# Fitting a minibinder to a charged helical surface

The site on this DUF2383 domain-containing protein from Rhodobacterales poses an awkward chemical problem. Its helical face mixes small alanines and a few larger nonpolar side chains with acidic and basic groups. Our 89-residue minibinder has to cover that surface while compensating for the water it strips from the charges.

Target sequence: MTLQQRVFPDYAAALRSAYEEEVSGESYFATLAEARDGRAREAFTLMTEMERVTARAVEPLLAAAGVQPSDRAMLLDEGRAAARALKDRSWRAHLLEMRDEYGAYVAEFEVVRAGAPDDLKHRVDLLIAHEVAIIDFARAELAGEPDSLAPLHRYLDRAAGI

Starting binder: SLLKEIEEVFDELAKRLLKKLRSENSEDSKRYRKLLVISTRALDKVEEGKLTKEDFEKFKEYMEEFAKELPEFKEKVDEFLELLKKFAK

A model of the two together, with the target as the first chain:
Amino acid sequence: MTLQQRVFPDYAAALRSAYEEEVSGESYFATLAEARDGRAREAFTLMTEMERVTARAVEPLLAAAGVQPSDRAMLLDEGRAAARALKDRSWRAHLLEMRDEYGAYVAEFEVVRAGAPDDLKHRVDLLIAHEVAIIDFARAELAGEPDSLAPLHRYLDRAAGI
Amino acid sequence: SLLKEIEEVFDELAKRLLKKLRSENSEDSKRYRKLLVISTRALDKVEEGKLTKEDFEKFKEYMEEFAKELPEFKEKVDEFLELLKKFAK
């Protein structure tokens, strides 16, 4: 599946989509972690926590914009379904997707940042940073770097300051 | 095996629905999401050994309604339901 940058009709729609995908992303990575061992399990477990903390960081933007997300249980089911559909995908295929295609999410989040209230833009910066951290992890892991998980840990340390 | 067969049909249905969700932001997005959730829950019950005949009839009713609204998925929905029925107790 090739990821493309989506165009949303307004800031509220883009923000809603970004938040909902952090919620479904939590269950997506958790489900992938459950099906794996070793490095893949470790990485997906960290990404699960990254999705969870990033969703929390974004929540004040929803309140400020009056945006109501879809039901949480439905979003978690969506993430599980997405992971289940990819159960036979290799670790390398996951890494290639993250390295080569997750830039589309960064581009979408830059649009969210442009529309966010000035006093909340720093929360969108975390939304952008978590995707960049995943991309950096994938690049390092594919390159065989022994400390490839460091970008994920640095993001979690940064996010803990919120 | 019969379990492998329904899992393969589900995977194909889910991949197509996820592709639509990624490429579209439309009124149909809610329908794609609901169909994905319903089919996932049905498969969960199959794997847990807990799918009742009553459950099957409810899943069939909901999924056929979505297939009417999303005719491009009708064939795969019908295929999934045909297999699902075989697990109903």

At the outset, binder helices 1 and 2 lie against target Ala81, Ala82 and Ala85, with salt bridges around them. Every complex here is a computed model, and every binding outcome is a prediction rather than a measurement. Each variant is made from, and compared with, the working design, meaning the best so far.

## 1. F10Y, K30E and F66L

Binder Phe10 rests against target Ala81 and Arg84, while Lys30 and Phe66 of the binder make no lasting contact. With all three substituted, predicted affinity rises sharply, and this becomes the working design.

Tyr10 stays against target Arg84, Glu30 grazes target Ser70 and Met74, and Leu66 remains off the interface. Binder Arg22 also reaches target Leu3. These modest changes do not explain so large a gain, and no single substitution can take the credit.

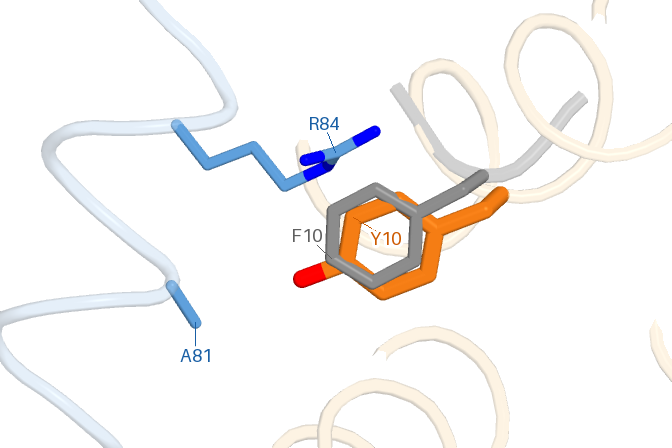
F10Y beside target Ala81 and Arg84, with the old side chain gray, the new one orange and target residues blue. Each close-up shows one of several predicted models, with close polar atoms joined by dashes; some don't hold up in repeat predictions, and the text doesn't count them.

## 2. D11T and S29K

Binder Asp11 forms a salt bridge with target Lys87, whereas binder Ser29 has no steady partner. The variant is predicted to bind better, and both substitutions are kept.

Thr11 only brushes target Ala85, but Lys29 pairs with target Glu20. Helix 1 gains contacts with target Met1, Gln4 and Glu78, although binder Tyr10 and Arg33 lose some packing. The new ion pair may be better placed than the old one.

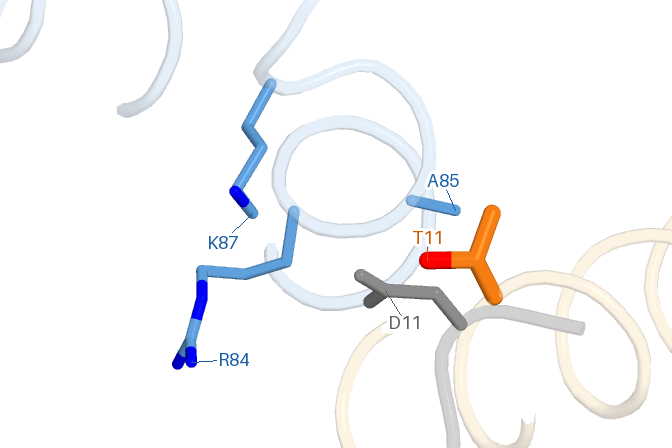
D11T with target Arg84, Ala85 and Lys87.

## 3. Y10W

Binder Tyr10 now only skims target Ala81, Arg84 and Ala85. With tryptophan there, the modelled interaction gets much stronger, and Trp10 joins the working design.

The indole lies against all three residues. Alanines leave room above a helix, and the larger ring probably fills it while covering the aliphatic stem of the arginine. Here the gain belongs to one substitution.

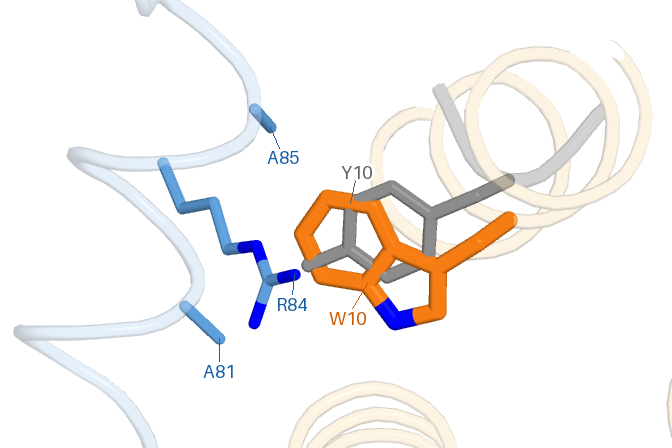
Y10W with target Ala81, Arg84 and Ala85.

## 4. K19M, K29L and E47R

Binder Lys19 touches target Met1, while binder Lys29 and Glu47 form salt bridges with target Glu20 and Arg84, respectively. This combination is a poorer predicted binder and is dropped.

Met19 preserves the contact with target Met1, but Leu29 has no partner, and Arg47 brings a positive charge close to target Arg84. Lost charge complementarity is the likely cause, though we cannot apportion it between the positions.

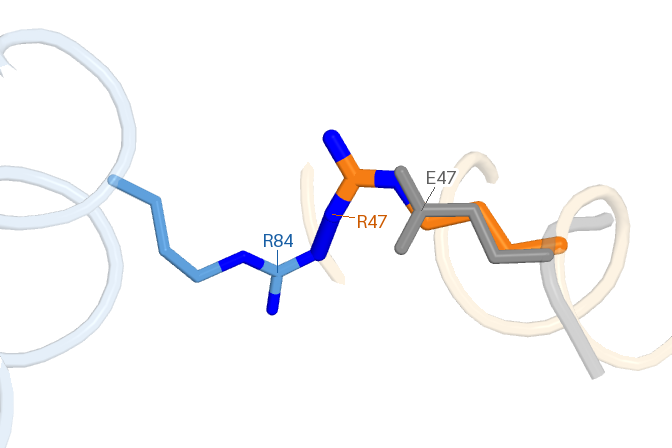
E47R beside target Arg84.

## 5. E30M and R33Q

Binder Glu30 now hydrogen-bonds to target Ser70. Binder Arg33 pairs with target Glu20 and Glu78 and lies along Ser70, Met74 and Leu75. Predicted affinity falls when both are replaced, so the working design stands.

Both new side chains touch target Met74, and Gln33 hydrogen-bonds to target Glu78, but the salt bridges disappear and neighbouring packing thins. A neutral amide is probably a poor substitute for arginine between carboxylates, although the lost serine hydrogen bond may also matter.

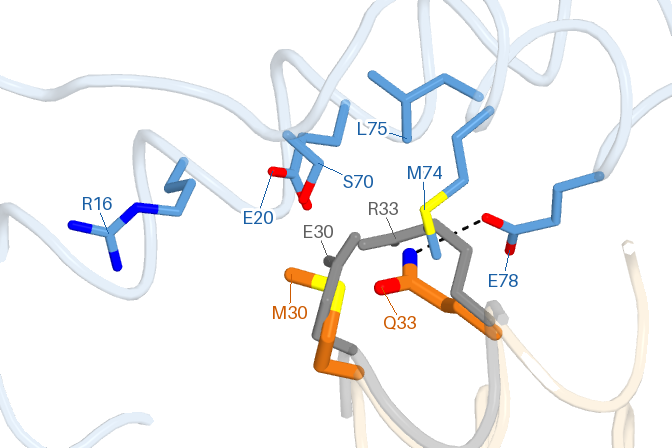
R33Q and E30M among target Glu20, Ser70, Met74, Leu75 and Glu78.

## 6. K34R

Binder Lys34 leans on target Met74. Arginine leaves predicted affinity essentially unchanged and is not adopted. It makes the same contact, which suggests that the guanidinium adds little here.

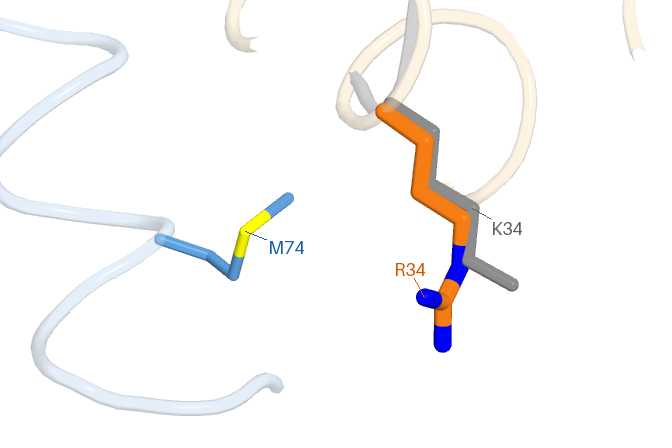
K34R beside target Met74.

## 7. L36D and T40I

Binder Leu36 covers target Glu78 and Ala81, and binder Thr40 meets the same alanine. This variant is expected to be a far weaker binder, and it is discarded.

It cannot be placed reliably on the target, so its contacts are uncertain. Burying an aspartate next to target Glu78 would plausibly bring both desolvation and repulsion, but the isoleucine could contribute too.

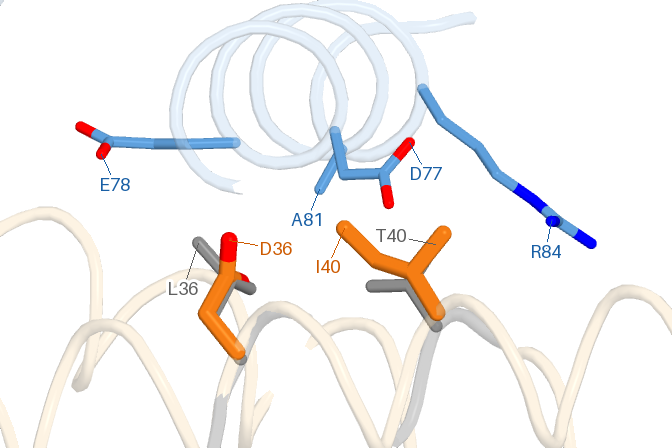
T40I and L36D, with the variant overlaid on the earlier design's pose, near target Asp77, Glu78, Ala81 and Arg84.

## 8. V9I, A14G and D44E

In the binder, Val9 has no stable target contact, Ala14 grazes target Ala85, and Asp44 pairs with target Arg84. The modelled interaction is about as strong as before, and none of the substitutions is retained.

Ile9 and Gly14 behave like their predecessors, while Glu44 gives up the salt bridge. Helix 1 exchanges some packing on target Ala81 and Ala85 for contact with Leu86, so gains and losses may cancel.

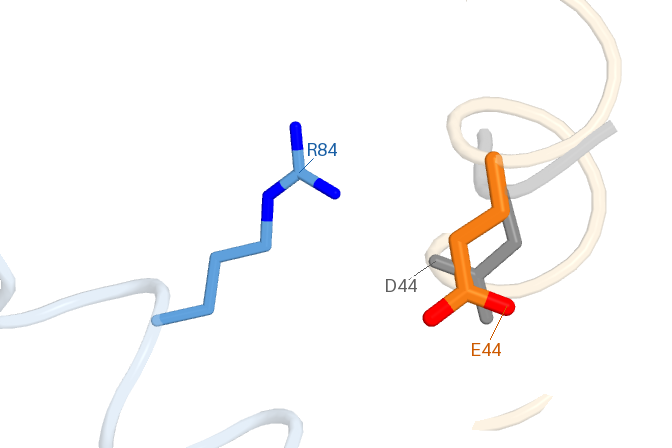
D44E beside target Arg84.

## 9. E30D and V37L

Binder Glu30 has its hydrogen bond to target Ser70, and binder Val37 sits against target Met74 and Asp77. The variant is predicted to bind worse and is set aside.

Asp30 loses the serine, while Leu37 keeps the valine's partners. Binder Arg33 and Trp10 both shed some packing. The shorter acid may fall out of reach, or the larger leucine may push its neighbours away; even conservative substitutions change geometry.

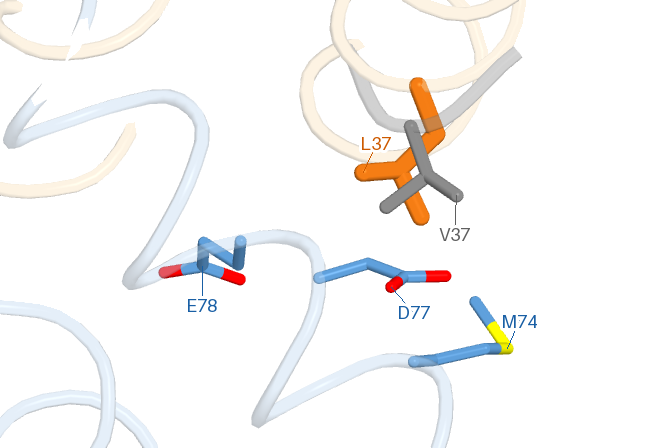
V37L with target Met74, Asp77 and Glu78.

## 10. E24G and T40Y

Glu24, in a binder loop, touches target Phe8 and Pro9, and binder Thr40 contacts target Ala81. The result is a better predicted binder, which becomes the working design.

Gly24 lets go of the target, but Tyr40 spreads across target Asp77, Arg80, Ala81 and Arg84. Binder Asn25 picks up target Pro9, and binder Glu7 replaces Asp44 in pairing with target Arg84. Broader coverage by the ring is an attractive explanation, although glycine may also help the loop settle.

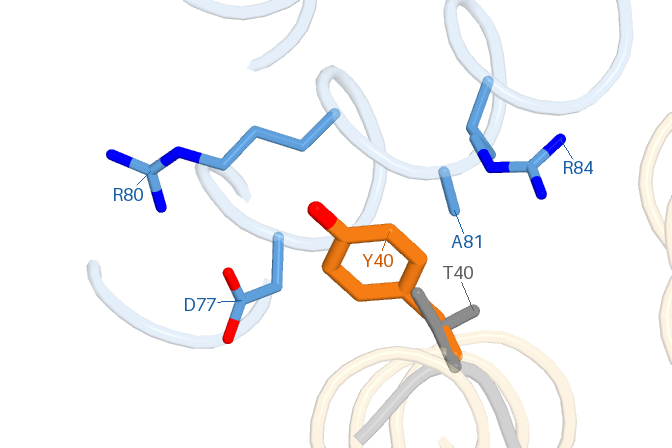
T40Y with target Asp77, Arg80, Ala81 and Arg84.

## 11. L36F

Binder Leu36 now rests on target Ala81. Predicted affinity holds roughly level with phenylalanine, so leucine stays. The ring additionally reaches target Glu78 and Ala82, but leucine may already supply the useful nonpolar burial.

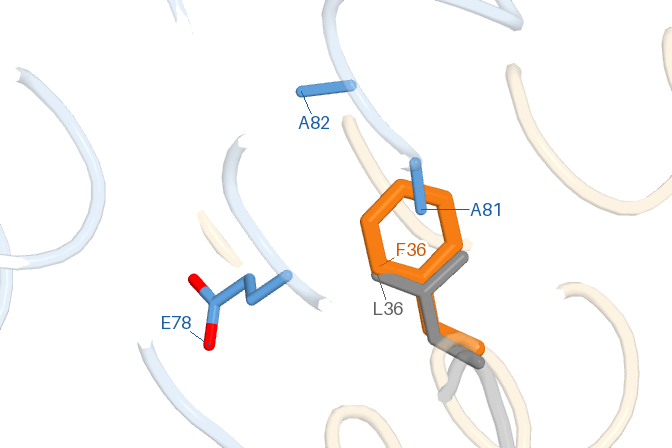
L36F with target Glu78, Ala81 and Ala82.

## 12. R41Y

Binder Arg41 makes a salt bridge with target Asp77. The tyrosine variant is predicted to bind about equally well and is not taken forward.

Tyr41 lies against that aspartate and hydrogen-bonds to it, while binder Tyr40 loses its contact there. One way of engaging the carboxylate seems to stand in for another.

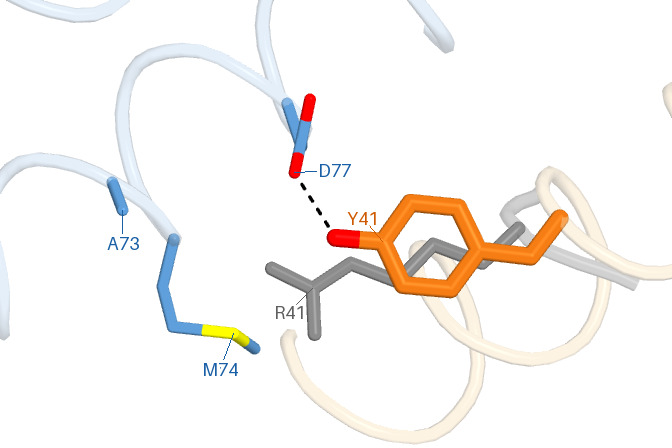
R41Y with target Ala73, Met74 and Asp77.

## 13. N25D

Binder Asn25 lies against target Phe8 and Pro9. Aspartate makes no appreciable difference to the modelled interaction, and asparagine remains. Asp25 has no persistent target contact, suggesting that this loop packing contributes little.

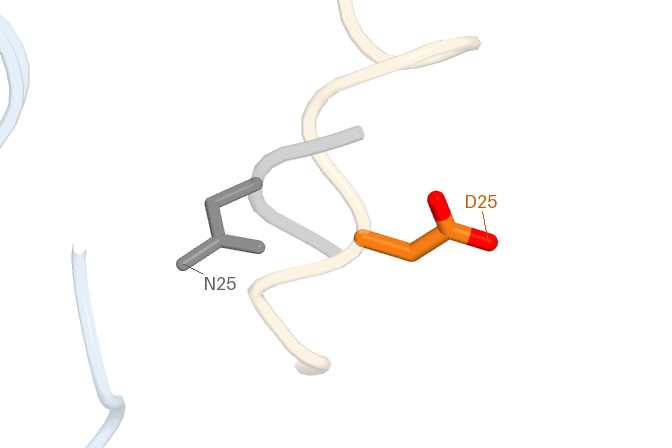
N25D, with the old binder overlaid on the new pose and no target residue near enough to draw.

## 14. E7R, L18M and R22E

Binder Glu7 pairs with target Arg84, and binder Leu18 touches target Ala82. Binder Arg22 contacts target Leu3 and the like-charged Arg6, hydrogen-bonds to the Gln4 backbone and pairs with Glu108. Replacing all three leaves predicted affinity about where it was, and the working design is unchanged.

Arg7 now sits near the positive target Arg84, Met18 extends to target Leu86, and Glu22 merely brushes target Leu3 and Arg6. Either the added packing offsets the polar losses, or those pairs are worth little.

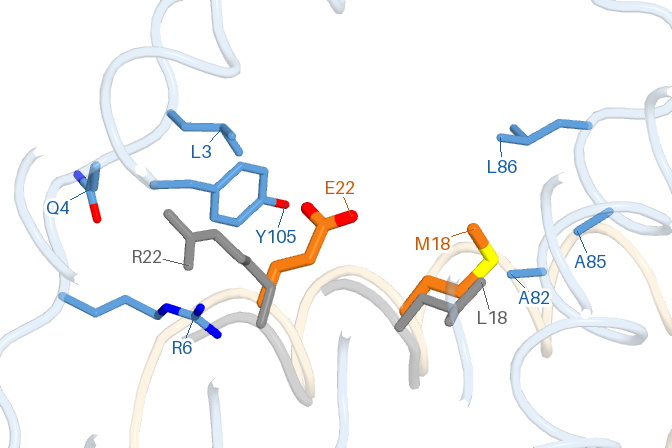
R22E and L18M with target Leu3, Gln4, Arg6, Ala82 and Leu86.

## 15. R22E

This substitution alone tests binder Arg22 and its network with target Leu3, Gln4, Arg6 and Glu108. The variant is expected to be a comparable binder and is not kept.

Glu22 touches only target Met1. Since no other substitution is present to compensate, the arginine network probably offers little net benefit, perhaps because nearby target Arg6 repels it.

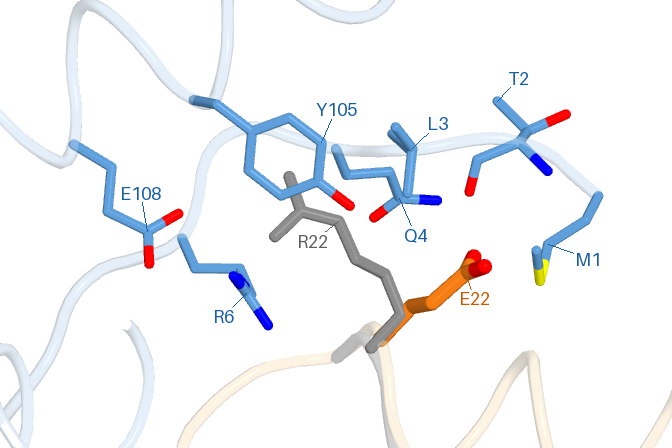
R22E with target Met1, Leu3, Gln4, Arg6 and Glu108.

## 16. N25P and K34E

Binder Asn25 contacts target Phe8 and Pro9, and binder Lys34 contacts target Met74. The modelled interaction gets neither clearly stronger nor weaker, so both original residues stay.

Pro25 adds target Val7 to its partners, and Glu34 still meets the methionine. Lysine, arginine and glutamate all make that contact, which suggests it depends on their methylenes more than their charge.

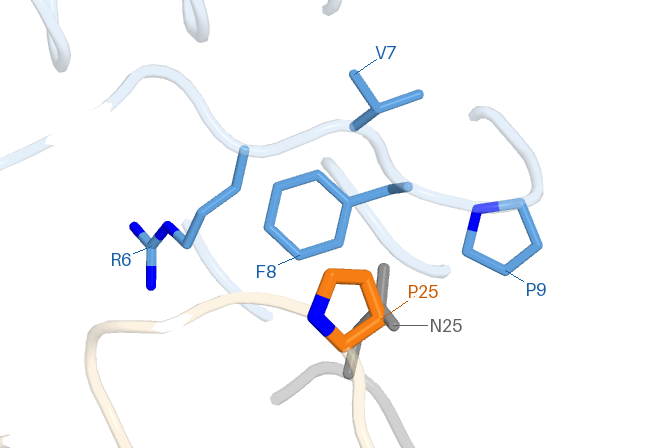
N25P with target Arg6, Val7, Phe8 and Pro9.

## What this target wants from a binder

The best design overall is variant 10, which is predicted to bind far better than the start and has a confidently modelled interface. Relative to the starting sequence, it carries F10W, D11T, E24G, S29K, K30E, T40Y and F66L.

Final binder: SLLKEIEEVWTELAKRLLKKLRSGNSEDKERYRKLLVISYRALDKVEEGKLTKEDFEKFKEYMEELAKELPEFKEKVDEFLELLKKFAK

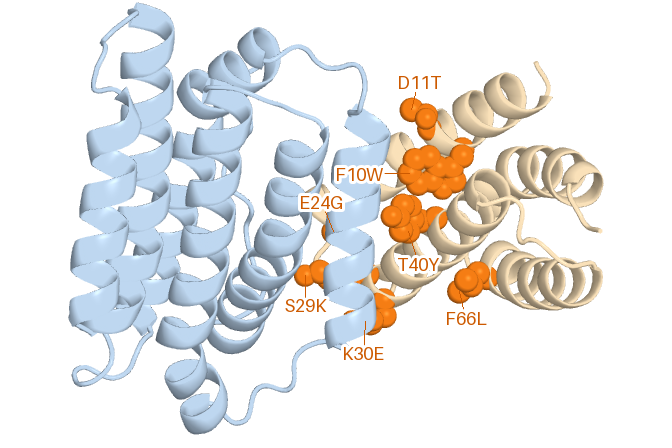
The final complex, with the target pale blue, the binder pale orange and side chains that differ from the start as orange spheres.

The predictions favor broad aromatic side chains over the target surface around Ala81 and Arg84. Tryptophan at binder position 10 has the clearest support, while the case for tyrosine at 40 rests on a paired substitution. Beside them, position 36 suits a nonpolar residue, either leucine or phenylalanine.

Around that core, they favor matched polar groups: binder Lys29 and Arg33 facing target Glu20, with the arginine also reaching target Glu78, binder Glu30 at target Ser70, and binder Glu47 at target Arg84. These preferences, like that for valine at binder position 37, are inferred from combined substitutions. On the same evidence, avoid an acid at 36, a positive charge at 47, and neutral replacements at 29 or 33. Binder positions 22, 25, 34 and 41 tolerate the changes tried, so a contact visible in the model need not carry much predicted affinity.